# Side-chain replacements in a nanobody against a HigA antidote protein

The target was a bacterial addiction module antidote protein of the HigA family.

Target sequence: MARNENRRPPVHPGEILKHDFLEELEVTPYRLAKDIHVPTNRITGIVNETRAITADTALRLGRYFGTSAEMWLNLQSDYELELVRRQHGSDIDKIAAFG

Starting nanobody, numbered sequentially along the chain: EVQLVESGGGLVQAGDSLRLSCTASGRTSSIYLMAWFRQAPGKEREFVSVILNGGVVLDYADSVRGRFSISADSAKNTVYLQMNSLKPEDTAVYYCAVRLKGRLLLFGREKVYDHWGQGTQVTVSS

Co-folded model of the target and the binder:
């Protein structure tokens, strides 16, 4: 019995940054990168979902947008776990628990 | 319309644990965020924790970080708040709130939430 109505790709934190923050505040990736003192390609990589959010970026985003850094890292961790579960979940489930 | 029912409150002693539940019913497909707030006597309602509908934990208030943990059971349209190492200052009415599809901006502010439960009392004696 399938309860999964939305089997969309795992949500990359860049999707959240793009839609929930940048678009809502009308802030370009260029302006964000300038304002938090990082190279523009760091921000565009995250927005285009080719680059992970690191602790350094999470702290800068938290300071800039008034969130915690932990919010950004939780989004990143959840994305990575979900991606692996979809790709390798059945193999991982075969691992016997220690003891 | 969305209805929210909290449960699990009670009287406990400092150091104890308690688990709150909030079940959503009605037009739940539009829920974007589920959050916990609390209001101590004579104080303003304050943010406690928030989760994306789908189970991603977003944040905690600093006063509860490390002690409280929010989680969700999507199959039951239910969110939980596990409260460990309770202190007298955690005494409050705890409210569940939802924000319908929209955005994450200002998720710590009560005014951005569209529907609220009636609350469940948590009392922590010293």
């Amino acid at each position: 019995m399938a309860r999964n109505e939305n089997r969309r790709p795992p949500v990359h934190p860049g999707e959240i940054l793009k839609h929930d923050f940048l678009e809502e505040l009308e802030v370009t990736p260029y302006r964000l990168a300038k304002d938090i003192h990082v190279p523009t390609n760091r921000i565009t990589g995250i927005v285009n979902e080719t680059r992970a959010i690191t602790a350094d970026t999470a702290l800068r985003l938290g300071r800039y947008f008034g969130t915690s850094a932990e919010m950004w890292l939780n989004l990143q961790s959840d994305y990575e776990l979900e991606l692996v579960r979809r790709q390798h979940g059945s193999d991982i489930d075969k691992i016997a628990a220690f003891g | 319309e969305v209805q929210l029912v909290e449960s699990g409150g009670g009287l406990v002693q400092a150091g104890d644990s308690l688990r709150l539940s909030c079940t959503a019913s009605g037009r739940t497909s539009s829920i974007y965020l589920m959050a916990w707030f609390r209001q101590a006597p004579g104080k303003e309602r304050e943010f406690v924790s928030v989760i994306l509908n789908g189970g991603v934990v977003l944040d905690y208030a600093d006063s509860v970080r490390g002690r409280f943990s929010i989680s969700a059971d999507s199959a039951k349209n239910t969110v939980y708040l596990q409260m460990n190492s309770l202190k007298p200052e955690d005494t409050a009415v705890y409210y569940c709130a939802v924000r319908l599809k929209g955005r994450l901006l200002l998720f710590g502010r009560e005014k951005v939430y569209d529907h609220w439960g009636q609350g469940t009392q948590v009392t922590v004696s010293s």

All structures and binding effects were computed predictions, not experimental measurements.

## CDR3 and the target's nonpolar side chains

The first mutant carried two replacements in the nanobody, V56I and L105W. V56 in CDR2 had rested against target D78, and L105 in CDR3 against target F21, E24 and L25. It was predicted to bind more weakly than the starting design and was dropped. It had no reliable binding pose, and neither replacement could be blamed alone.

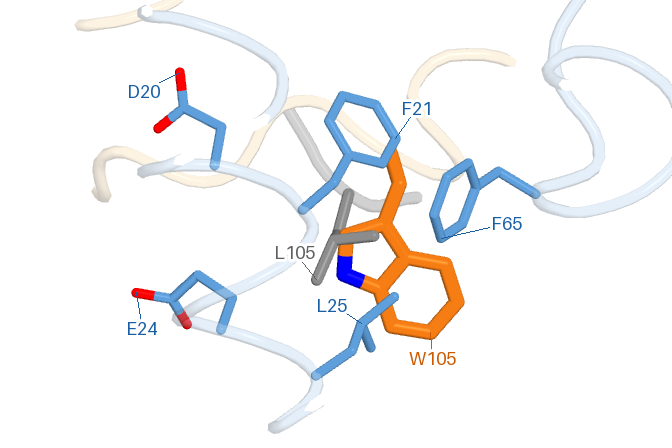
L105W near target F21, E24 and L25, with the old side chain gray, the new one orange and target residues blue. Each close-up shows one of several predicted models, with close polar atoms joined by dashes; the text counts only contacts that most of the models share.

L105W was next paired with G108L, at a glycine with no lasting target contact. Predicted binding was again weaker, so the starting design remained the current lead. The pose was too uncertain to show why.

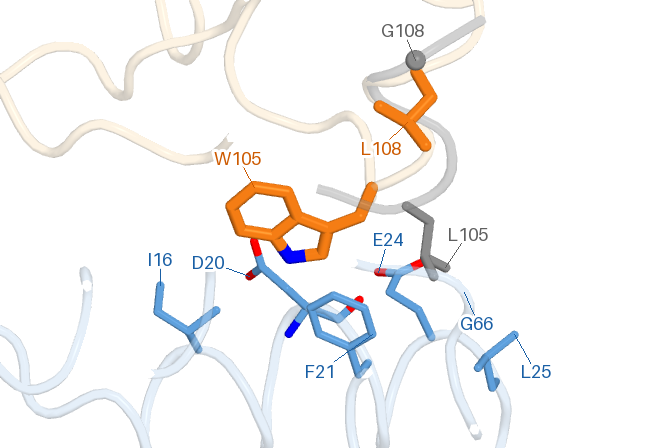
L105W and G108L laid onto the earlier pose, near target F21, L25 and G66.

F107Y added a hydroxyl to a ring that lay against target M71, while D114E lengthened a CDR3 residue with no steady partner. This mutant was predicted to bind far more tightly and became the current lead. Y107 kept the contact with target M71 and also reached target T67, whereas E114 stayed unengaged. Tyrosine probably suited this boundary between a methionine and a polar loop, although it was never tested without D114E.

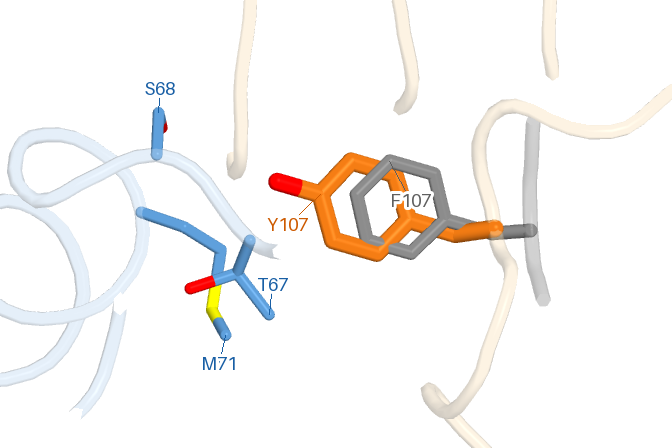
F107Y beside target T67, S68 and M71.

## Around target D20 and M71

Y32K replaced a CDR1 tyrosine that hydrogen-bonded to target D20, and Y107W enlarged the ring lying on target T67 and M71. The pair was predicted to bind far more weakly. No dependable pose emerged. Lysine may have failed to reproduce the tyrosine's geometry despite its complementary charge, or tryptophan may have been too bulky.

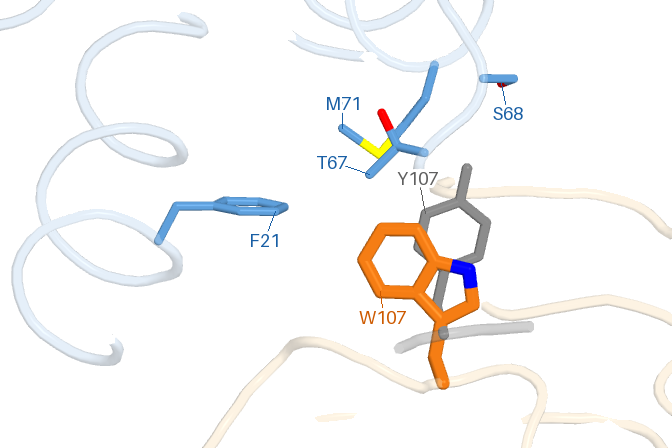
Y107W near target F21, T67, S68 and M71.

Y32G and Y107N removed the same two rings, together with L58K. L58 had touched target M71 and L75 and made a backbone hydrogen bond to target N74. Much weaker binding was predicted, with no clear placement of the nanobody. Lost aromatic packing and a charge beside nonpolar residues were both plausible costs.

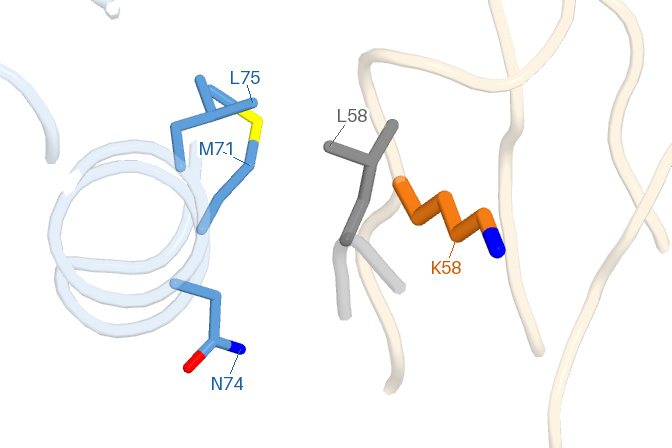
L58K beside target M71, N74 and L75.

Another mutant combined G102D, L104F and L105V. G102 had only grazed target D20, and L105 had covered target F21 and L25. L104 had nestled among target I16, D20, F21 and M71, with a backbone hydrogen bond to that aspartate. This combination was expected to bind far more weakly. Its pose was unresolved, but repulsion from target D20 or a poor fit at either leucine site could have contributed.

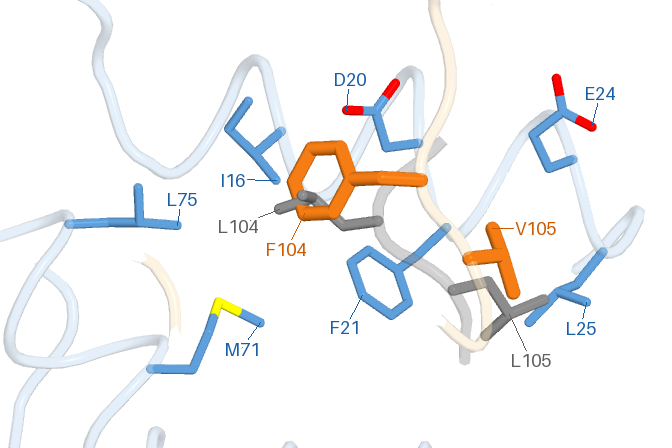
L104F and L105V near target I16, D20, F21, L25 and M71.

Y32W, V56K and L104F changed residues that met target D20, D78 and the patch around F21, respectively. Predicted binding weakened sharply, and no trustworthy pose was found. Both mutants containing L104F had fared badly, hinting that a rigid ring fitted this site less well than leucine.

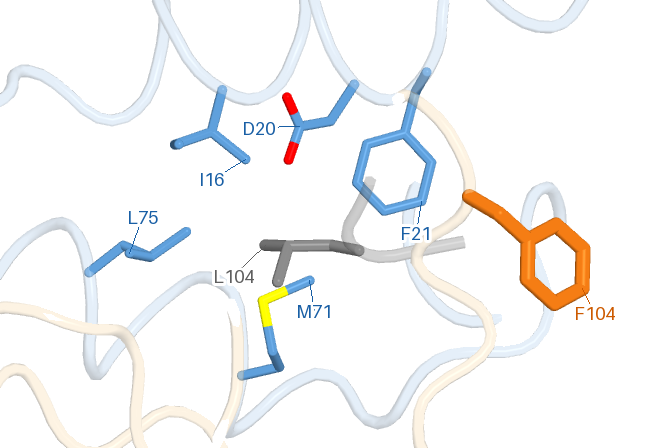
L104F laid onto the earlier pose, among target I16, D20, F21 and M71.

V56P altered the contact with target D78, and Y107E the contact with target T67 and M71. The mutant was predicted to bind far more weakly and lacked a settled pose. Proline might have distorted CDR2, while glutamate offered the methionine a charge in place of a flat ring.

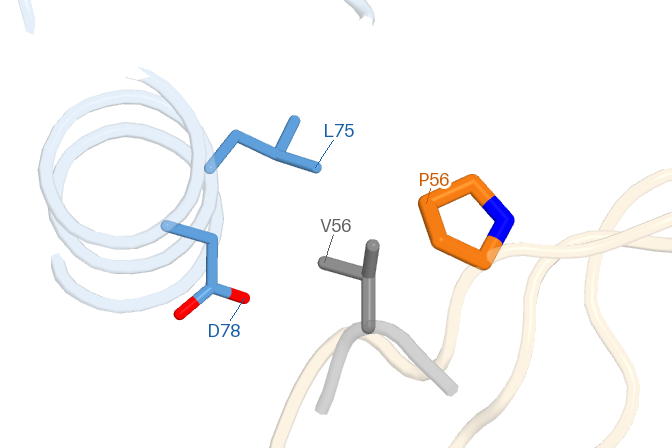
V56P beside target L75 and D78.

D59Q replaced an aspartate hydrogen-bonded to target S68, and Y107H shrank the ring on target T67 and M71. The prediction was for much weaker binding. With no credible pose, one could only infer that this target loop preferred the acid, the tyrosine or both.

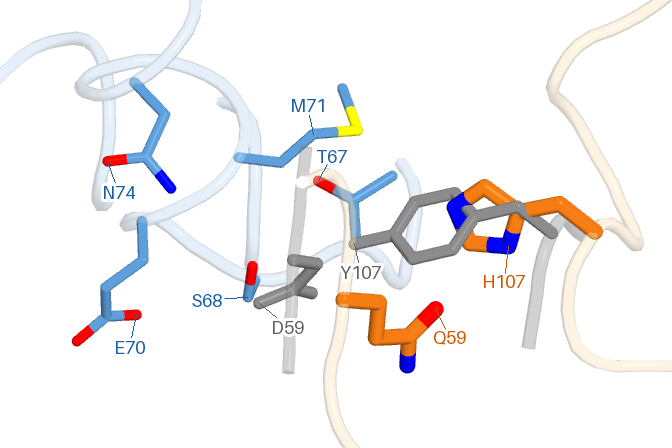
Y107H and D59Q near target T67, S68 and M71.

G102K put a positive charge where glycine had brushed target D20, and L104S shortened the leucine among target I16, F21 and M71. Binding was computed to be far weaker, and the pose was uncertain. Serine probably left that nonpolar patch poorly covered.

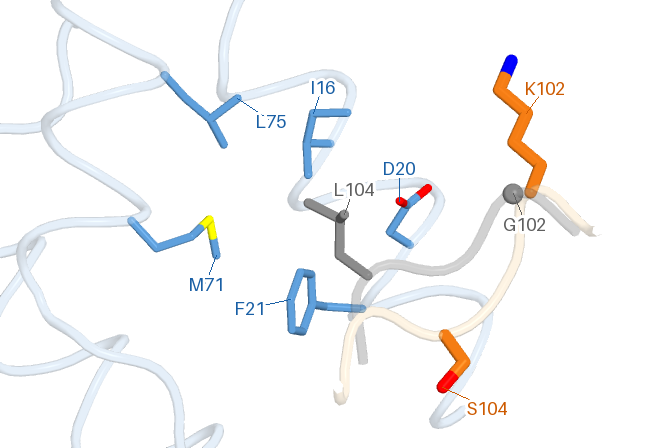
L104S and G102K laid onto the earlier pose, near target I16, D20 and F21.

Y32A, G102S and L104I all changed neighbors of target D20. This mutant, too, was predicted to bind far more weakly, without a reliable pose. Alanine could not supply the tyrosine's hydrogen bond, and isoleucine's different branching may have packed less well. The current lead still carried only F107Y and D114E.

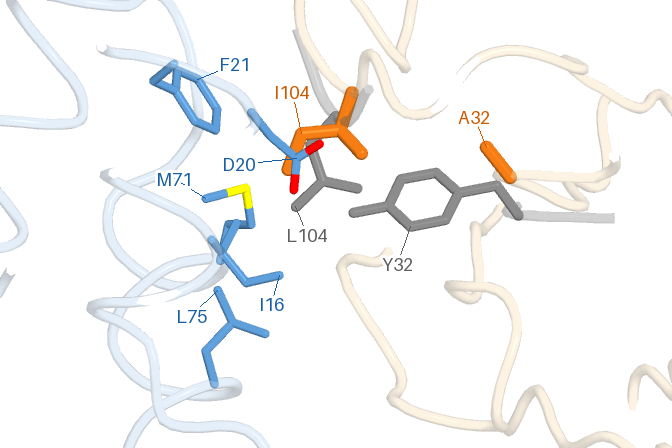
L104I and Y32A near target I16, D20, F21 and M71.

## CDR2 beside target D78 and S68

G55R, V56I and K101Y were made together. Of the old residues, only V56 had a steady contact, with target D78. The mutant was predicted to bind more tightly, and all three replacements entered the current lead. R55 formed a salt bridge with target D78, I56 kept the packing there, and Y101 had no stable partner. The new charge pair was the likeliest source of the gain, though it was not isolated.

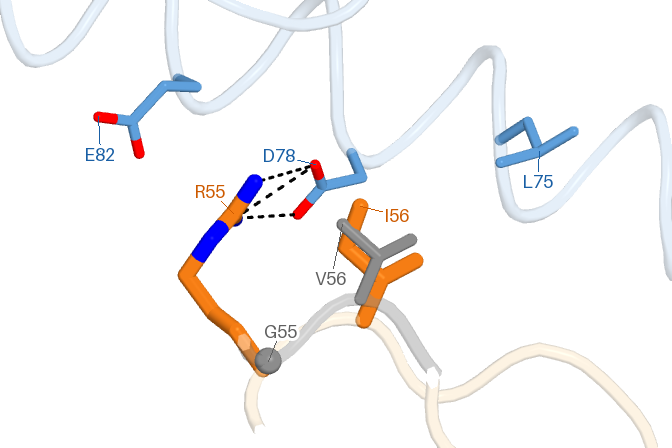
V56I and G55R near target L75, D78 and E82.

Y32S and D59L replaced the side chains that hydrogen-bonded to target D20 and S68. Far weaker binding was predicted, and the current lead stood. No convincing pose was obtained, but serine was probably too short to reach, and leucine's side chain could not form a hydrogen bond.

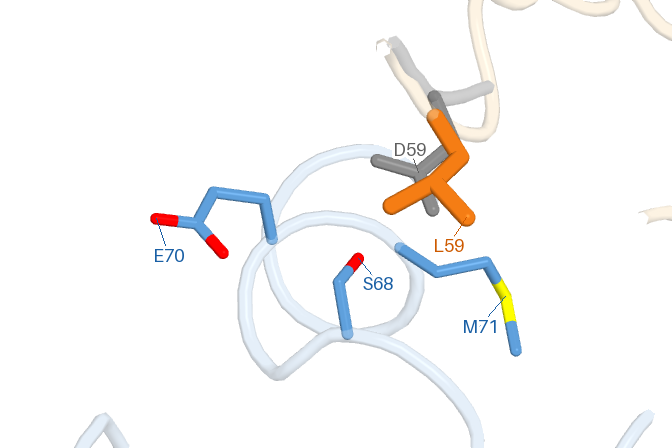
D59L laid onto the earlier pose, beside target S68, E70 and M71.

## CDR3 along target H19 to L25

L100G removed a side chain with no lasting target contact, while L105W enlarged the one lying on target F21 and L25. The pair was predicted to bind more tightly, making this mutant the current lead.

The nanobody shifted, and W105 spread across target F21, E24 and L25. Y32 gained packing against target D20, I56 reached target V11, and Y101 hydrogen-bonded to the backbone of target H19. In exchange, R103 lost its packing and salt bridge with target E24, and L104 left target I16. Since L105W had appeared in two earlier setbacks, its value apparently depended on context. A flexible G100, or the replacements retained since then, may have let the large ring settle.

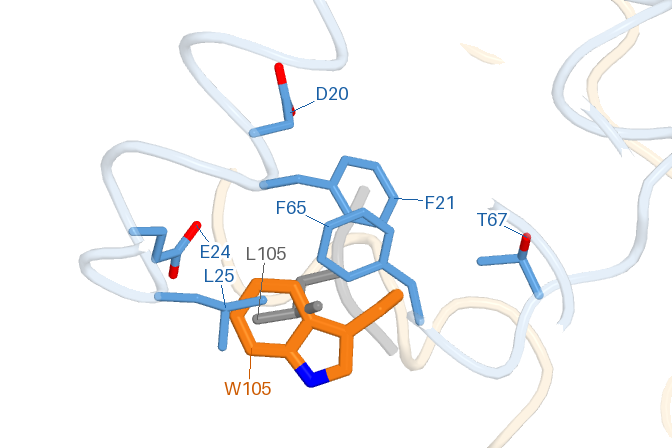
L105W near target F21, E24, L25 and F65.

## The rim of the interface

I56Y enlarged the residue touching target V11 and D78, and Y101F removed the hydroxyl from the tyrosine bonded to target H19. Predicted binding became far weaker. F101 still lay against target D20 but lacked the hydrogen bond, and Y56 touched only target V11. Although nanobody L52 gained contact with target I16, R55 lost its salt bridge and sat near the like-charged target R86. The lost polar contacts and added repulsion probably outweighed the new packing.

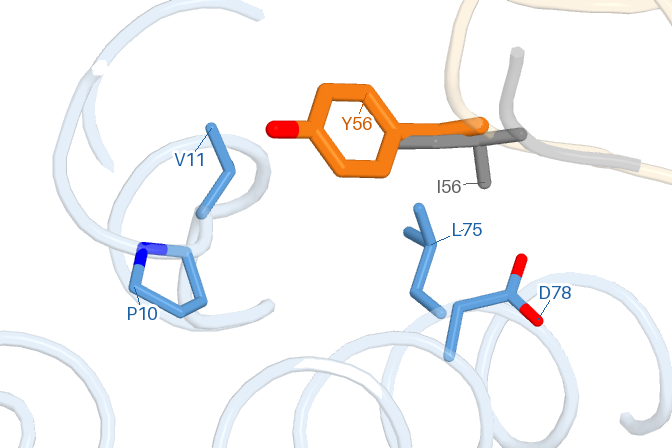
I56Y near target P10, V11, L75 and D78.

R99A and G108L changed CDR3 residues that had no steady hold on the target. The mutant was predicted to bind about as tightly as the current lead and was not kept. L108 merely skimmed target G66 and T67, and L104 regained target I16. Meanwhile, Y101 lost its contacts with target H19 and D20, and R103 its backbone hydrogen bond to target E24. Gains and losses may have canceled.

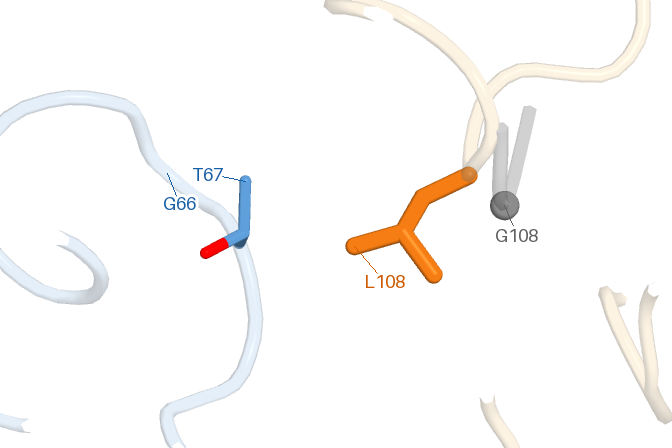
G108L beside target G66 and T67.

R55I, D59E and Y101H replaced the partners of target D78, S68 and H19, respectively. This mutant was predicted to bind more weakly and was set aside. E59 preserved the hydrogen bond to target S68, but I55 traded the salt bridge for packing on target R8, and H101 only brushed target D20. I56 picked up target L75, while framework R65 lost target E70. The missing salt bridge and bond to target H19 again offered a likely explanation.

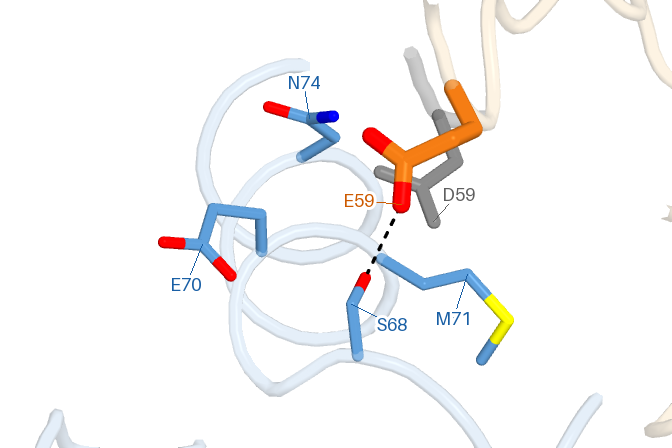
D59E near target S68, E70, M71 and N74.

## What the predictions favored

The best design carried G55R, V56I, L100G, K101Y, L105W, F107Y and D114E. It had a confidently modelled interface and was predicted to bind far more tightly than the starting nanobody.

Final sequence: EVQLVESGGGLVQAGDSLRLSCTASGRTSSIYLMAWFRQAPGKEREFVSVILNGRIVLDYADSVRGRFSISADSAKNTVYLQMNSLKPEDTAVYYCAVRGYGRLWLYGREKVYEHWGQGTQVTVSS

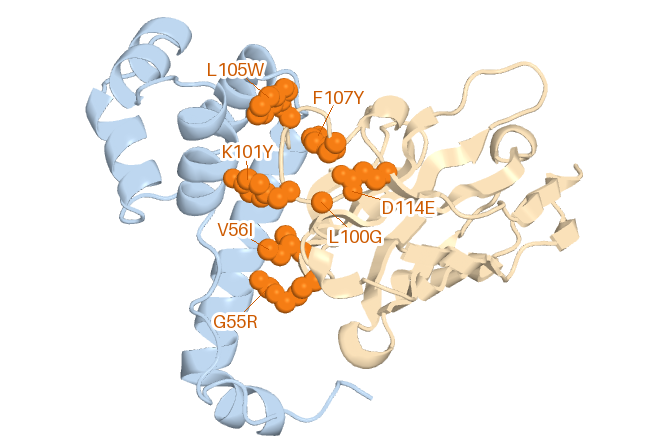
The final complex, with the target pale blue, the nanobody pale orange and side chains that differ from the start as orange spheres.

The predictions favored nonpolar cover for target F21, L25, M71 and L75, supplied by nanobody L58, L104 and, in a suitable loop context, W105. They also favored tyrosine at 107, which in the final complex lay against target T67 and M71 and hydrogen-bonded to both the backbone and side chain of target S68.

Around this core, the preferred nanobody had tyrosines at 32 and 101 for target D20 and H19, an acid at 59 for target S68, and arginine at 55 with a compact aliphatic residue at 56 for target D78. Because replacements always came in groups, the warnings were tentative. The predictions argued against replacing Y32, L104 or Y107, putting a charge at 58, placing proline, lysine or tyrosine at 56, or giving up the polar contacts of R55 and Y101 together.